Scientist: The target is Valyl-tRNA synthetase modifier.

Target sequence: MQCLTHVMKLVAVLSTLLYLSNPLAASLVVDENYCNGVALIAHATAEARQRKTPILQWEENLRSLKGYGVKNKDNVLYNVLPAAIKEVHVVYSRRQSPRDAYVTSFKTCMDNNYGKAVVVK

Starting minibinder: MTINEIIDEFFDSFEDDDPKLEKFKEKIKEKIEKKGLAKRKVPPSQINMVKQKIAIMLAKVMEEQ

Predicted structure:
């Protein structure tokens, strides 16, 4: 009796964990690789500012990448773009060096978003 | 996977058939070939990083038009 009850509880816990780990919409858990991806784009954004690329042109280039659409099973590559696009204005207005943009973006992402889910459409 | 194969997979993941994407893909492959990197194999753990770098190269190539 006690063995059967423990097995049923274990199956229920495993089923719940599997269910929670298989979200209804495609999603990604923010990890170090995600934050590095956001930071790499922040680095590239600071380089674009140094090249004197107009901010609106750079922002539109990033939005064009996001706007091309991706096949659902490979959306992980593009879930960093919304976060990175939000940083373009800050990187440009603060005139961050590429290294400072990378370090600040990575640290902010790791401090604020690590372990959270990002919904990918 | 080689870097060349990752470039192919990156561009195949787009649902859009914008003809400019093929021109951008060719430019990116040319830059990679000139650096001698096209046949370099990438560990599975680094493939997402390489795809992020390809996306950055794409944004930069758009700027150069």
């Amino acid at each position: 009796m006690q063995c059967l009850t423990h097995v049923m509880k274990l199956v229920a816990v495993l089923s719940t964990l599997l269910y929670l780990s298989n979200p209804l919409a495609a999603s990604l858990v923010v990890d170090e690789n995600y934050c590095n991806g956001v930071a790499l784009i922040a680095h590239a954004t600071a380089e674009a500012r140094q090249r004197k690329t107009p901010i609106l042109q750079w922002e539109e280039n990033l939005r064009s990448l996001k706007g091309y659409g991706v096949k659902n099973k490979d959306n992980v590559l593009y879930n960093v773009l919304p976060a990175a696009i939000k940083e373009v204005h800050v990187v440009y207005s603060r005139r961050q060096s590429p290294r400072d943009a990378y370090v600040t973006s990575f640290k902010t992402c790791m401090d604020n978003n690590y372990g959270k889910a990002v919904v990918v459409k | 996977m080689t870097i060349n194969e990752i470039i192919d997979e990156f561009f195949d993941s787009f649902e859009d058939d914008d003809p400019k994407l093929e021109k951008f893909k060719e430019k990116i492959k040319e830059k990679i070939e000139k650096k001698g990197l096209a046949k370099r194999k990438v560990p599975p753990s680094q493939i997402n990083m390489v795809k992020q770098k390809i996306a950055i190269m794409l944004a930069k190539v758009m700027e150069e038009q």

Colleague: The structures and outcomes here all come from computed predictions, not measurements.

Scientist: What do the binder substitutions M49K and I56F do?

Colleague: Predicted affinity is much lower. In helix 3, I56 sits against target L40, I41 and A44, while M49 only grazes target N36 and L40. The variant has no reliable pose, so crowding by the new ring is just an inference.

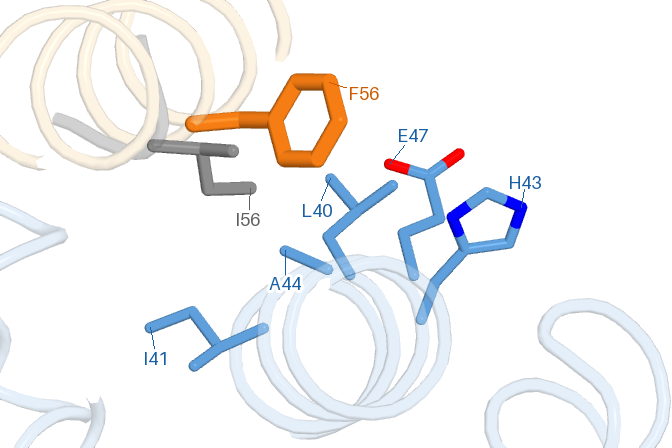
I56F near target L40, I41 and A44, with the old side chain gray, the new one orange and target residues blue. Dashes in these pictures mark polar contacts in a single prediction; the text follows the consensus of the predictions, so the two can differ.

Scientist: And E15F with A59M?

Colleague: The modelled interaction gets weaker. Loop position 15 loses its backbone hydrogen bond to target G69. In helix 3, methionine reaches target I41, L62 and L65 but gives up alanine's backbone bond to target N61. The extra packing may not repay those losses.

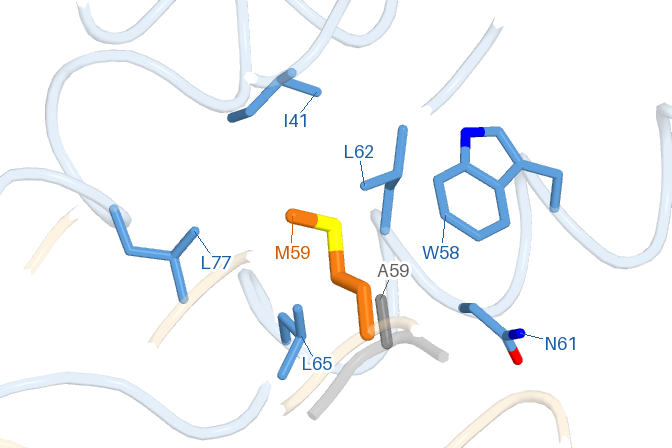
A59M among target I41, W58, N61, L62 and L65.

Scientist: What about I56F with K60S?

Colleague: Predicted affinity falls sharply, and no dependable pose emerges. Serine removes a helix 3 lysine lying against target R51, but the substitution shared with the first round is I56F, which casts suspicion on its bulk.

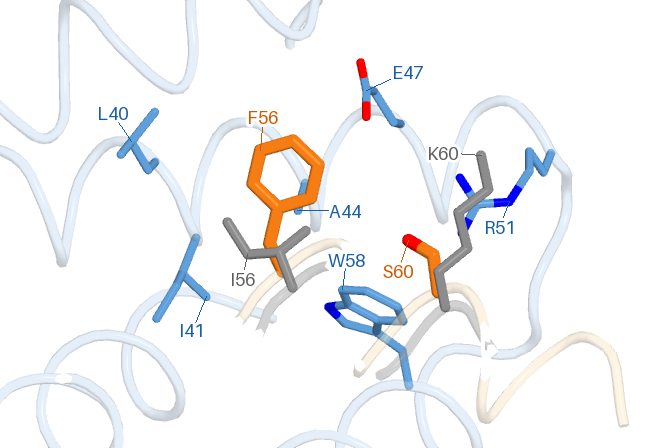
I56F and K60S beside target L40, I41, A44 and R51.

Scientist: Suppose K60S comes with L21F?

Colleague: The modelled interaction is weaker. In helix 2, L21 rests on target Y68, whereas phenylalanine finds no lasting contact. S60 only brushes target R51 and W58, and backbone bonds to target G69 and K71 disappear.

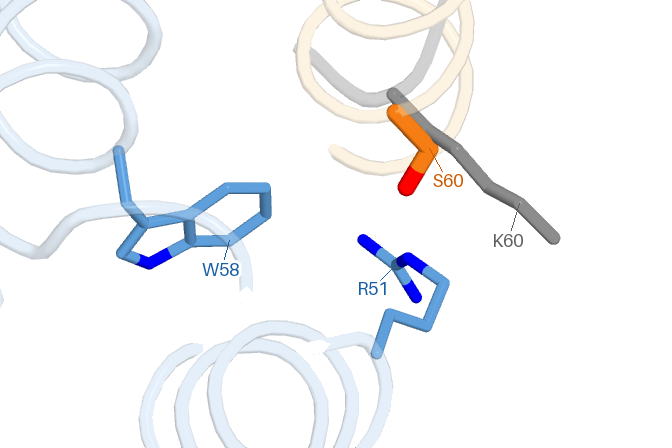
K60S beside target R51 and W58.

Scientist: How do S13Q and F14V fare?

Colleague: Predicted affinity is about the same, so the parent sequence stays. At the end of helix 1, Q13 trades a backbone bond to target K71 for a hydrogen bond to target N72. V14 keeps target Y68 but lacks phenylalanine's reach to V70 and Y78. New helix 3 packing may compensate.

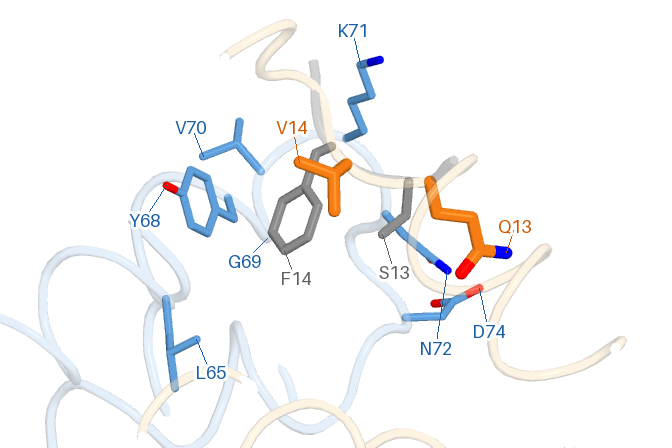
S13Q and F14V near target Y68, V70, K71 and N72.

Scientist: Next, F14W and I56W?

Colleague: They make the modelled interaction far weaker. Both enlarge side chains already packed against the target, F14 around Y68 and I56 around L40. Tryptophan may not fit, though there is no trustworthy pose to show it.

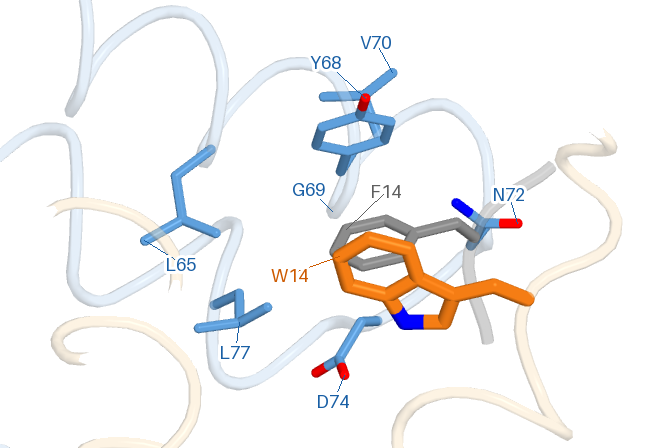
F14W near target L65, Y68 and V70.

Scientist: What happens with S13T and F24V?

Colleague: Predicted affinity is lower. T13 keeps the backbone bond to target K71 and adds a hydrogen bond to target N75. However, V24 in helix 2 loses a faint touch on target Y68, and binder D16's packing and D18's hydrogen bond there also go. Perhaps F24 supports that loop.

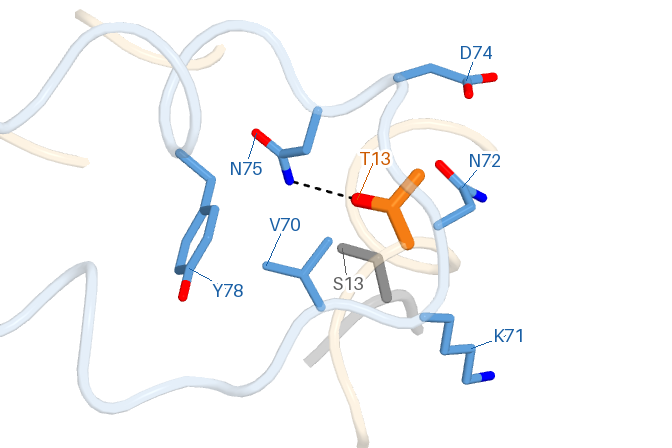
S13T beside target K71 and N75.

Scientist: And I56F with K60I?

Colleague: Modelled binding is much weaker, with no reliable pose. Every pair placing an aromatic at 56 behaves this way, suggesting limited room against target L40, I41 and A44, although none isolates that substitution.

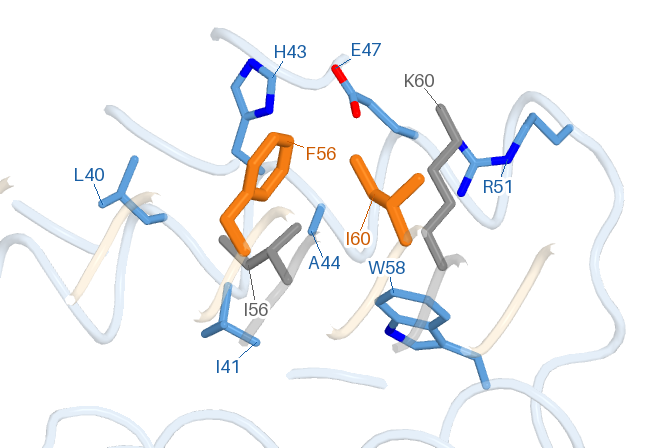
I56F and K60I near target L40, I41, A44 and R51.

Scientist: What do I3V and K60E give?

Colleague: Higher predicted affinity, and this becomes the parent sequence. K60 puts a positive charge beside target R51; glutamate forms a salt bridge there and rests on target W58, despite the nearby negative charge of target E47. Binder E15 also gains a salt bridge to target K73, and binder D16 a backbone bond to target Y68. Position 3, in helix 1, has no stable contact either way, so the charge reversal is the likelier cause.

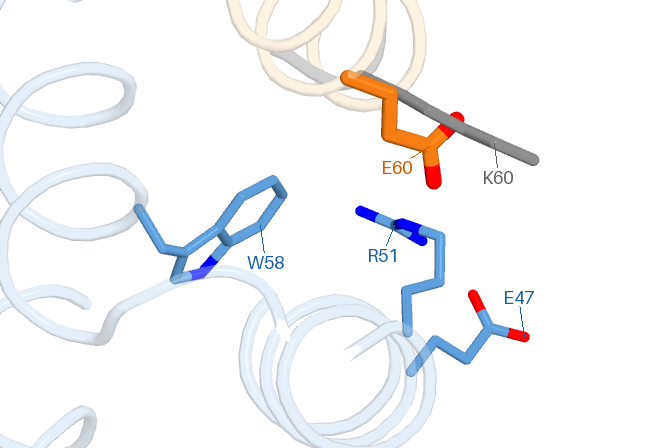
K60E among target E47, R51 and W58.

Scientist: From that parent sequence, what about F14E and A55N?

Colleague: The modelled interaction gets far weaker. Position 14 leaves target Y68, position 55 in helix 3 shifts from target L77 to L65, and backbone bonds to target G69 and K71 are lost. A charge and an amide may suit these largely nonpolar surfaces poorly.

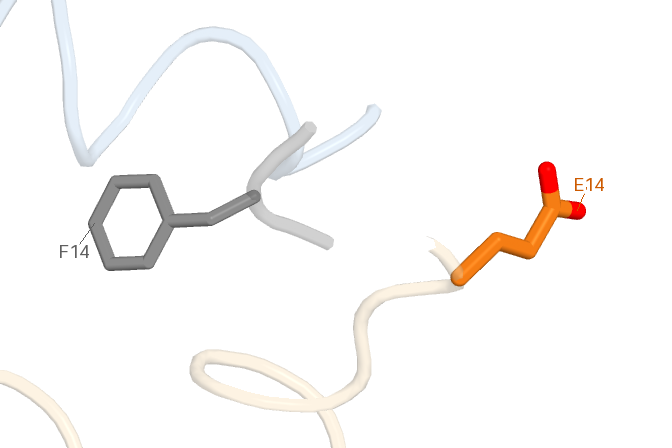
F14E, with the old binder laid onto the new pose and no target residue near enough to draw.

Scientist: And F14Q with Q52V?

Colleague: Predicted affinity hardly moves, and neither is kept. Q14 stays against target Y68 and bonds to its backbone, so a ring seems dispensable here. In helix 3, V52 loses glutamine's hydrogen bond to target G37 but lies against target L40 and V76. Added packing nearby may offset the lost backbone bonds to target G69 and K71.

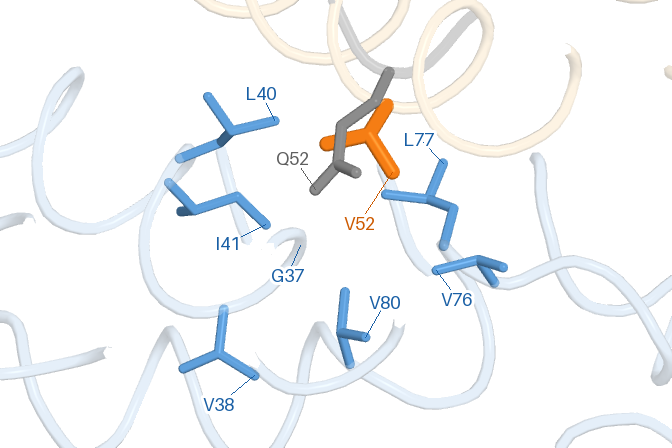
Q52V near target G37, L40, V76 and L77.

Scientist: How about D18P and E63I?

Colleague: Predicted affinity drops steeply, leaving no dependable pose. Isoleucine cannot make the salt bridge to target R51 or the hydrogen bond to target T53 that E63 supplies from helix 3. Proline could also distort the loop where D18 meets target Y68.

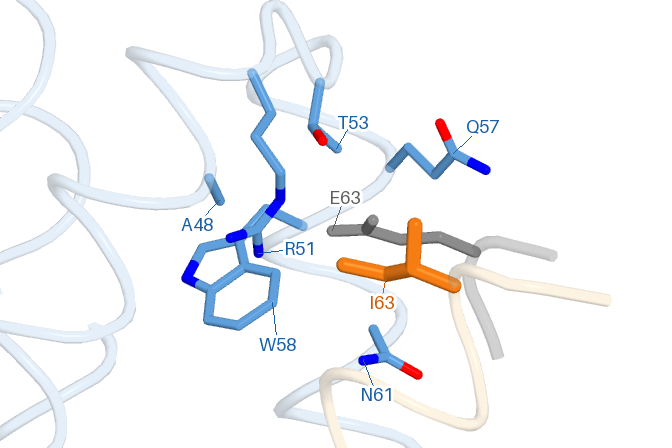
E63I beside target R51, T53 and W58.

Scientist: What comes of A55R and E63K?

Colleague: A much weaker modelled interaction, again without a credible pose. Lysine would face target R51 with a like charge, and arginine would need room where A55 meets target L77. Either could be responsible.

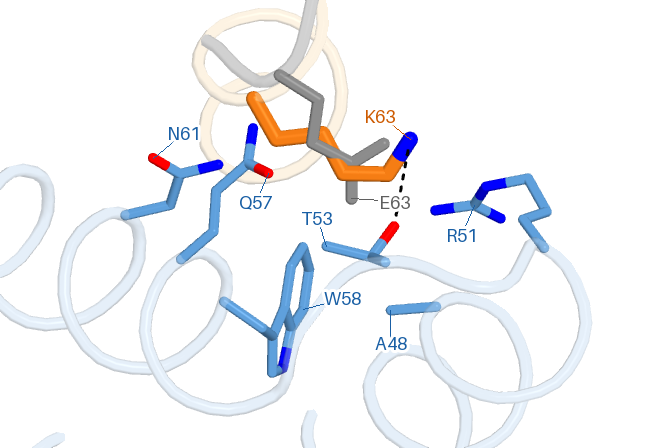
E63K near target R51, T53 and W58.

Scientist: Next, D16L and A59L?

Colleague: Predicted affinity is far lower. L16 in the loop still touches target Y68 but loses its backbone bond to it. L59 adds packing on target L62 and L65 but loses the bond to target N61. Backbone bonds to target G69 and K71 also break, suggesting a shifted binder.

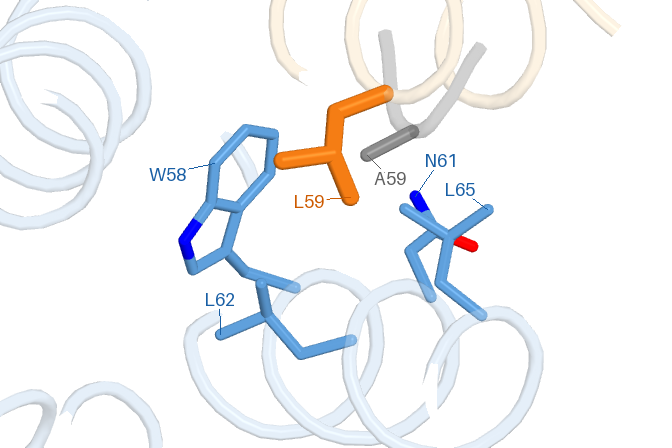
A59L among target W58, N61, L62 and L65.

Scientist: And E15M with A59N?

Colleague: The modelled interaction weakens greatly, and the pose is uncertain. Methionine cannot keep E15's salt bridge to target K73, while asparagine may be too large or polar where A59 meets target W58.

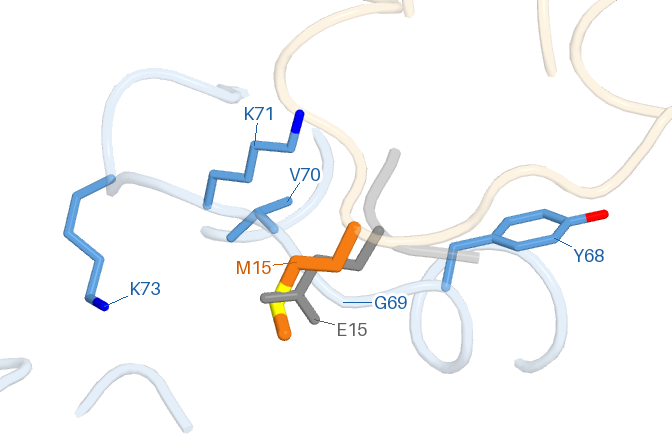
E15M near target G69, V70, K71 and K73.

Scientist: What about Q52A and A59I?

Colleague: Predicted affinity is much lower, with no reliable pose to explain it. Alanine removes the amide that bonds to target G37, and branched isoleucine may crowd target W58. Every enlargement at 59 accompanies a loss, though always alongside another substitution.

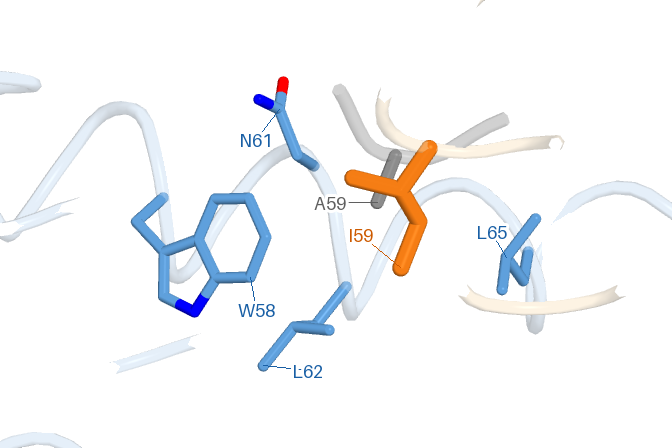
A59I beside target W58, N61, L62 and L65.

Scientist: How do N48D and Q52T do?

Colleague: The modelled interaction gets stronger, and both join the parent sequence. In helix 3, N48 has no lasting contact, whereas aspartate hydrogen-bonds to target N33 and rests on target V76. T52 gives up the bond to target G37 but nestles against it and target L40 and I41. Either substitution could drive the gain.

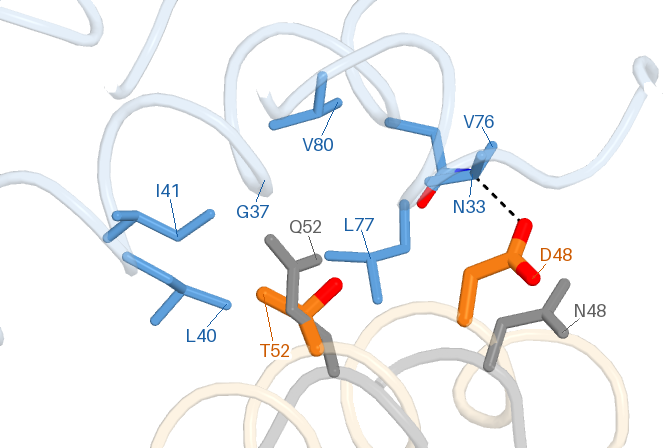
Q52T and N48D near target N33, G37, L40, I41 and V76.

Scientist: From there, D18I and D48H?

Colleague: Predicted affinity is essentially unchanged, so the parent sequence stands. I18 still meets target Y68, and H48 bonds to the backbone of target N33, perhaps filling aspartate's role. Binder D16 exchanges its contacts with target Y68 for a salt bridge to target K71.

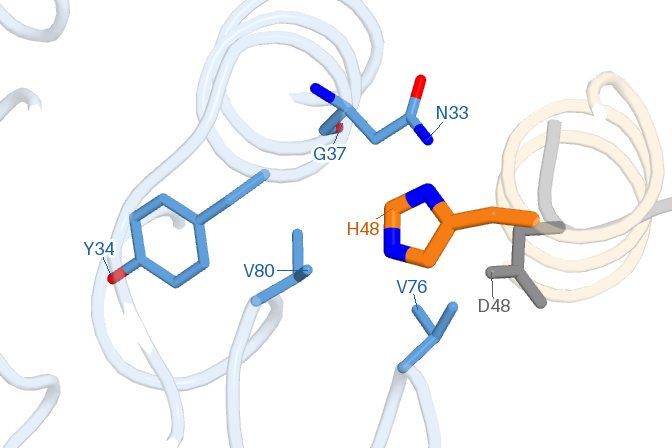
D48H beside target N33 and V76.

Scientist: And D48N with T52Y?

Colleague: The modelled interaction is about as strong, and neither is retained. N48 touches target N33 without a hydrogen bond, while Y52 bonds to that residue's backbone and extends to target V76, L77 and V80. The gain and loss may cancel.

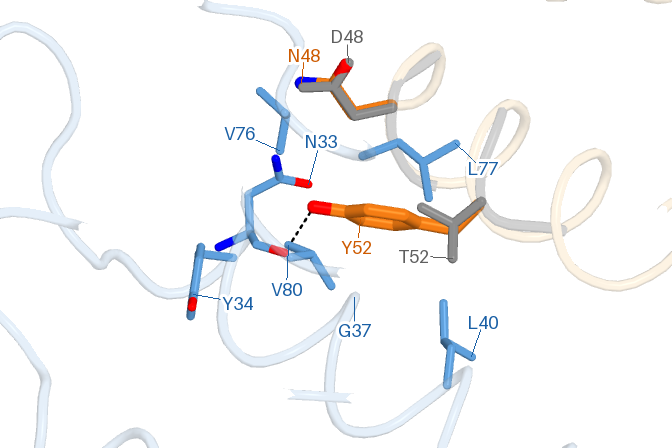
T52Y and D48N among target N33, G37, L40, V76, L77 and V80.

Scientist: Which design is best overall?

Colleague: The one carrying I3V, N48D, Q52T and K60E, with much higher predicted affinity than the start.

Final sequence: MTVNEIIDEFFDSFEDDDPKLEKFKEKIKEKIEKKGLAKRKVPPSQIDMVKTKIAIMLAEVMEEQ

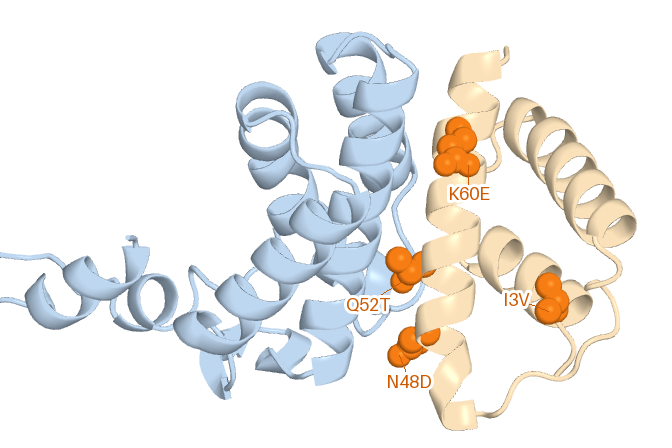
The final complex, with the target pale blue, the binder pale orange and side chains that differ from the start as orange spheres.

Scientist: So what does this target want from a binder?

Colleague: The predictions favor a helix with modest side chains along the nonpolar surface: I56 against target L40, I41 and A44, A55 against target L77, and A59 against target W58. Near target R51 they favor glutamates at 60 and 63, although only E63 keeps its salt bridge in the final model. At the other end, D48 bonding to target N33 pairs well with T52, and there is room for alternatives. Binder residues 12 to 18 supply backbone bonds to target Y68, G69 and K71, with an uncharged side chain at 14 resting on target Y68.

The predictions discourage aromatics at 56, larger residues at 55 and 59, a negative charge at 14, and losing the acid at 63. Because the substitutions come in pairs, each of these preferences remains an inference.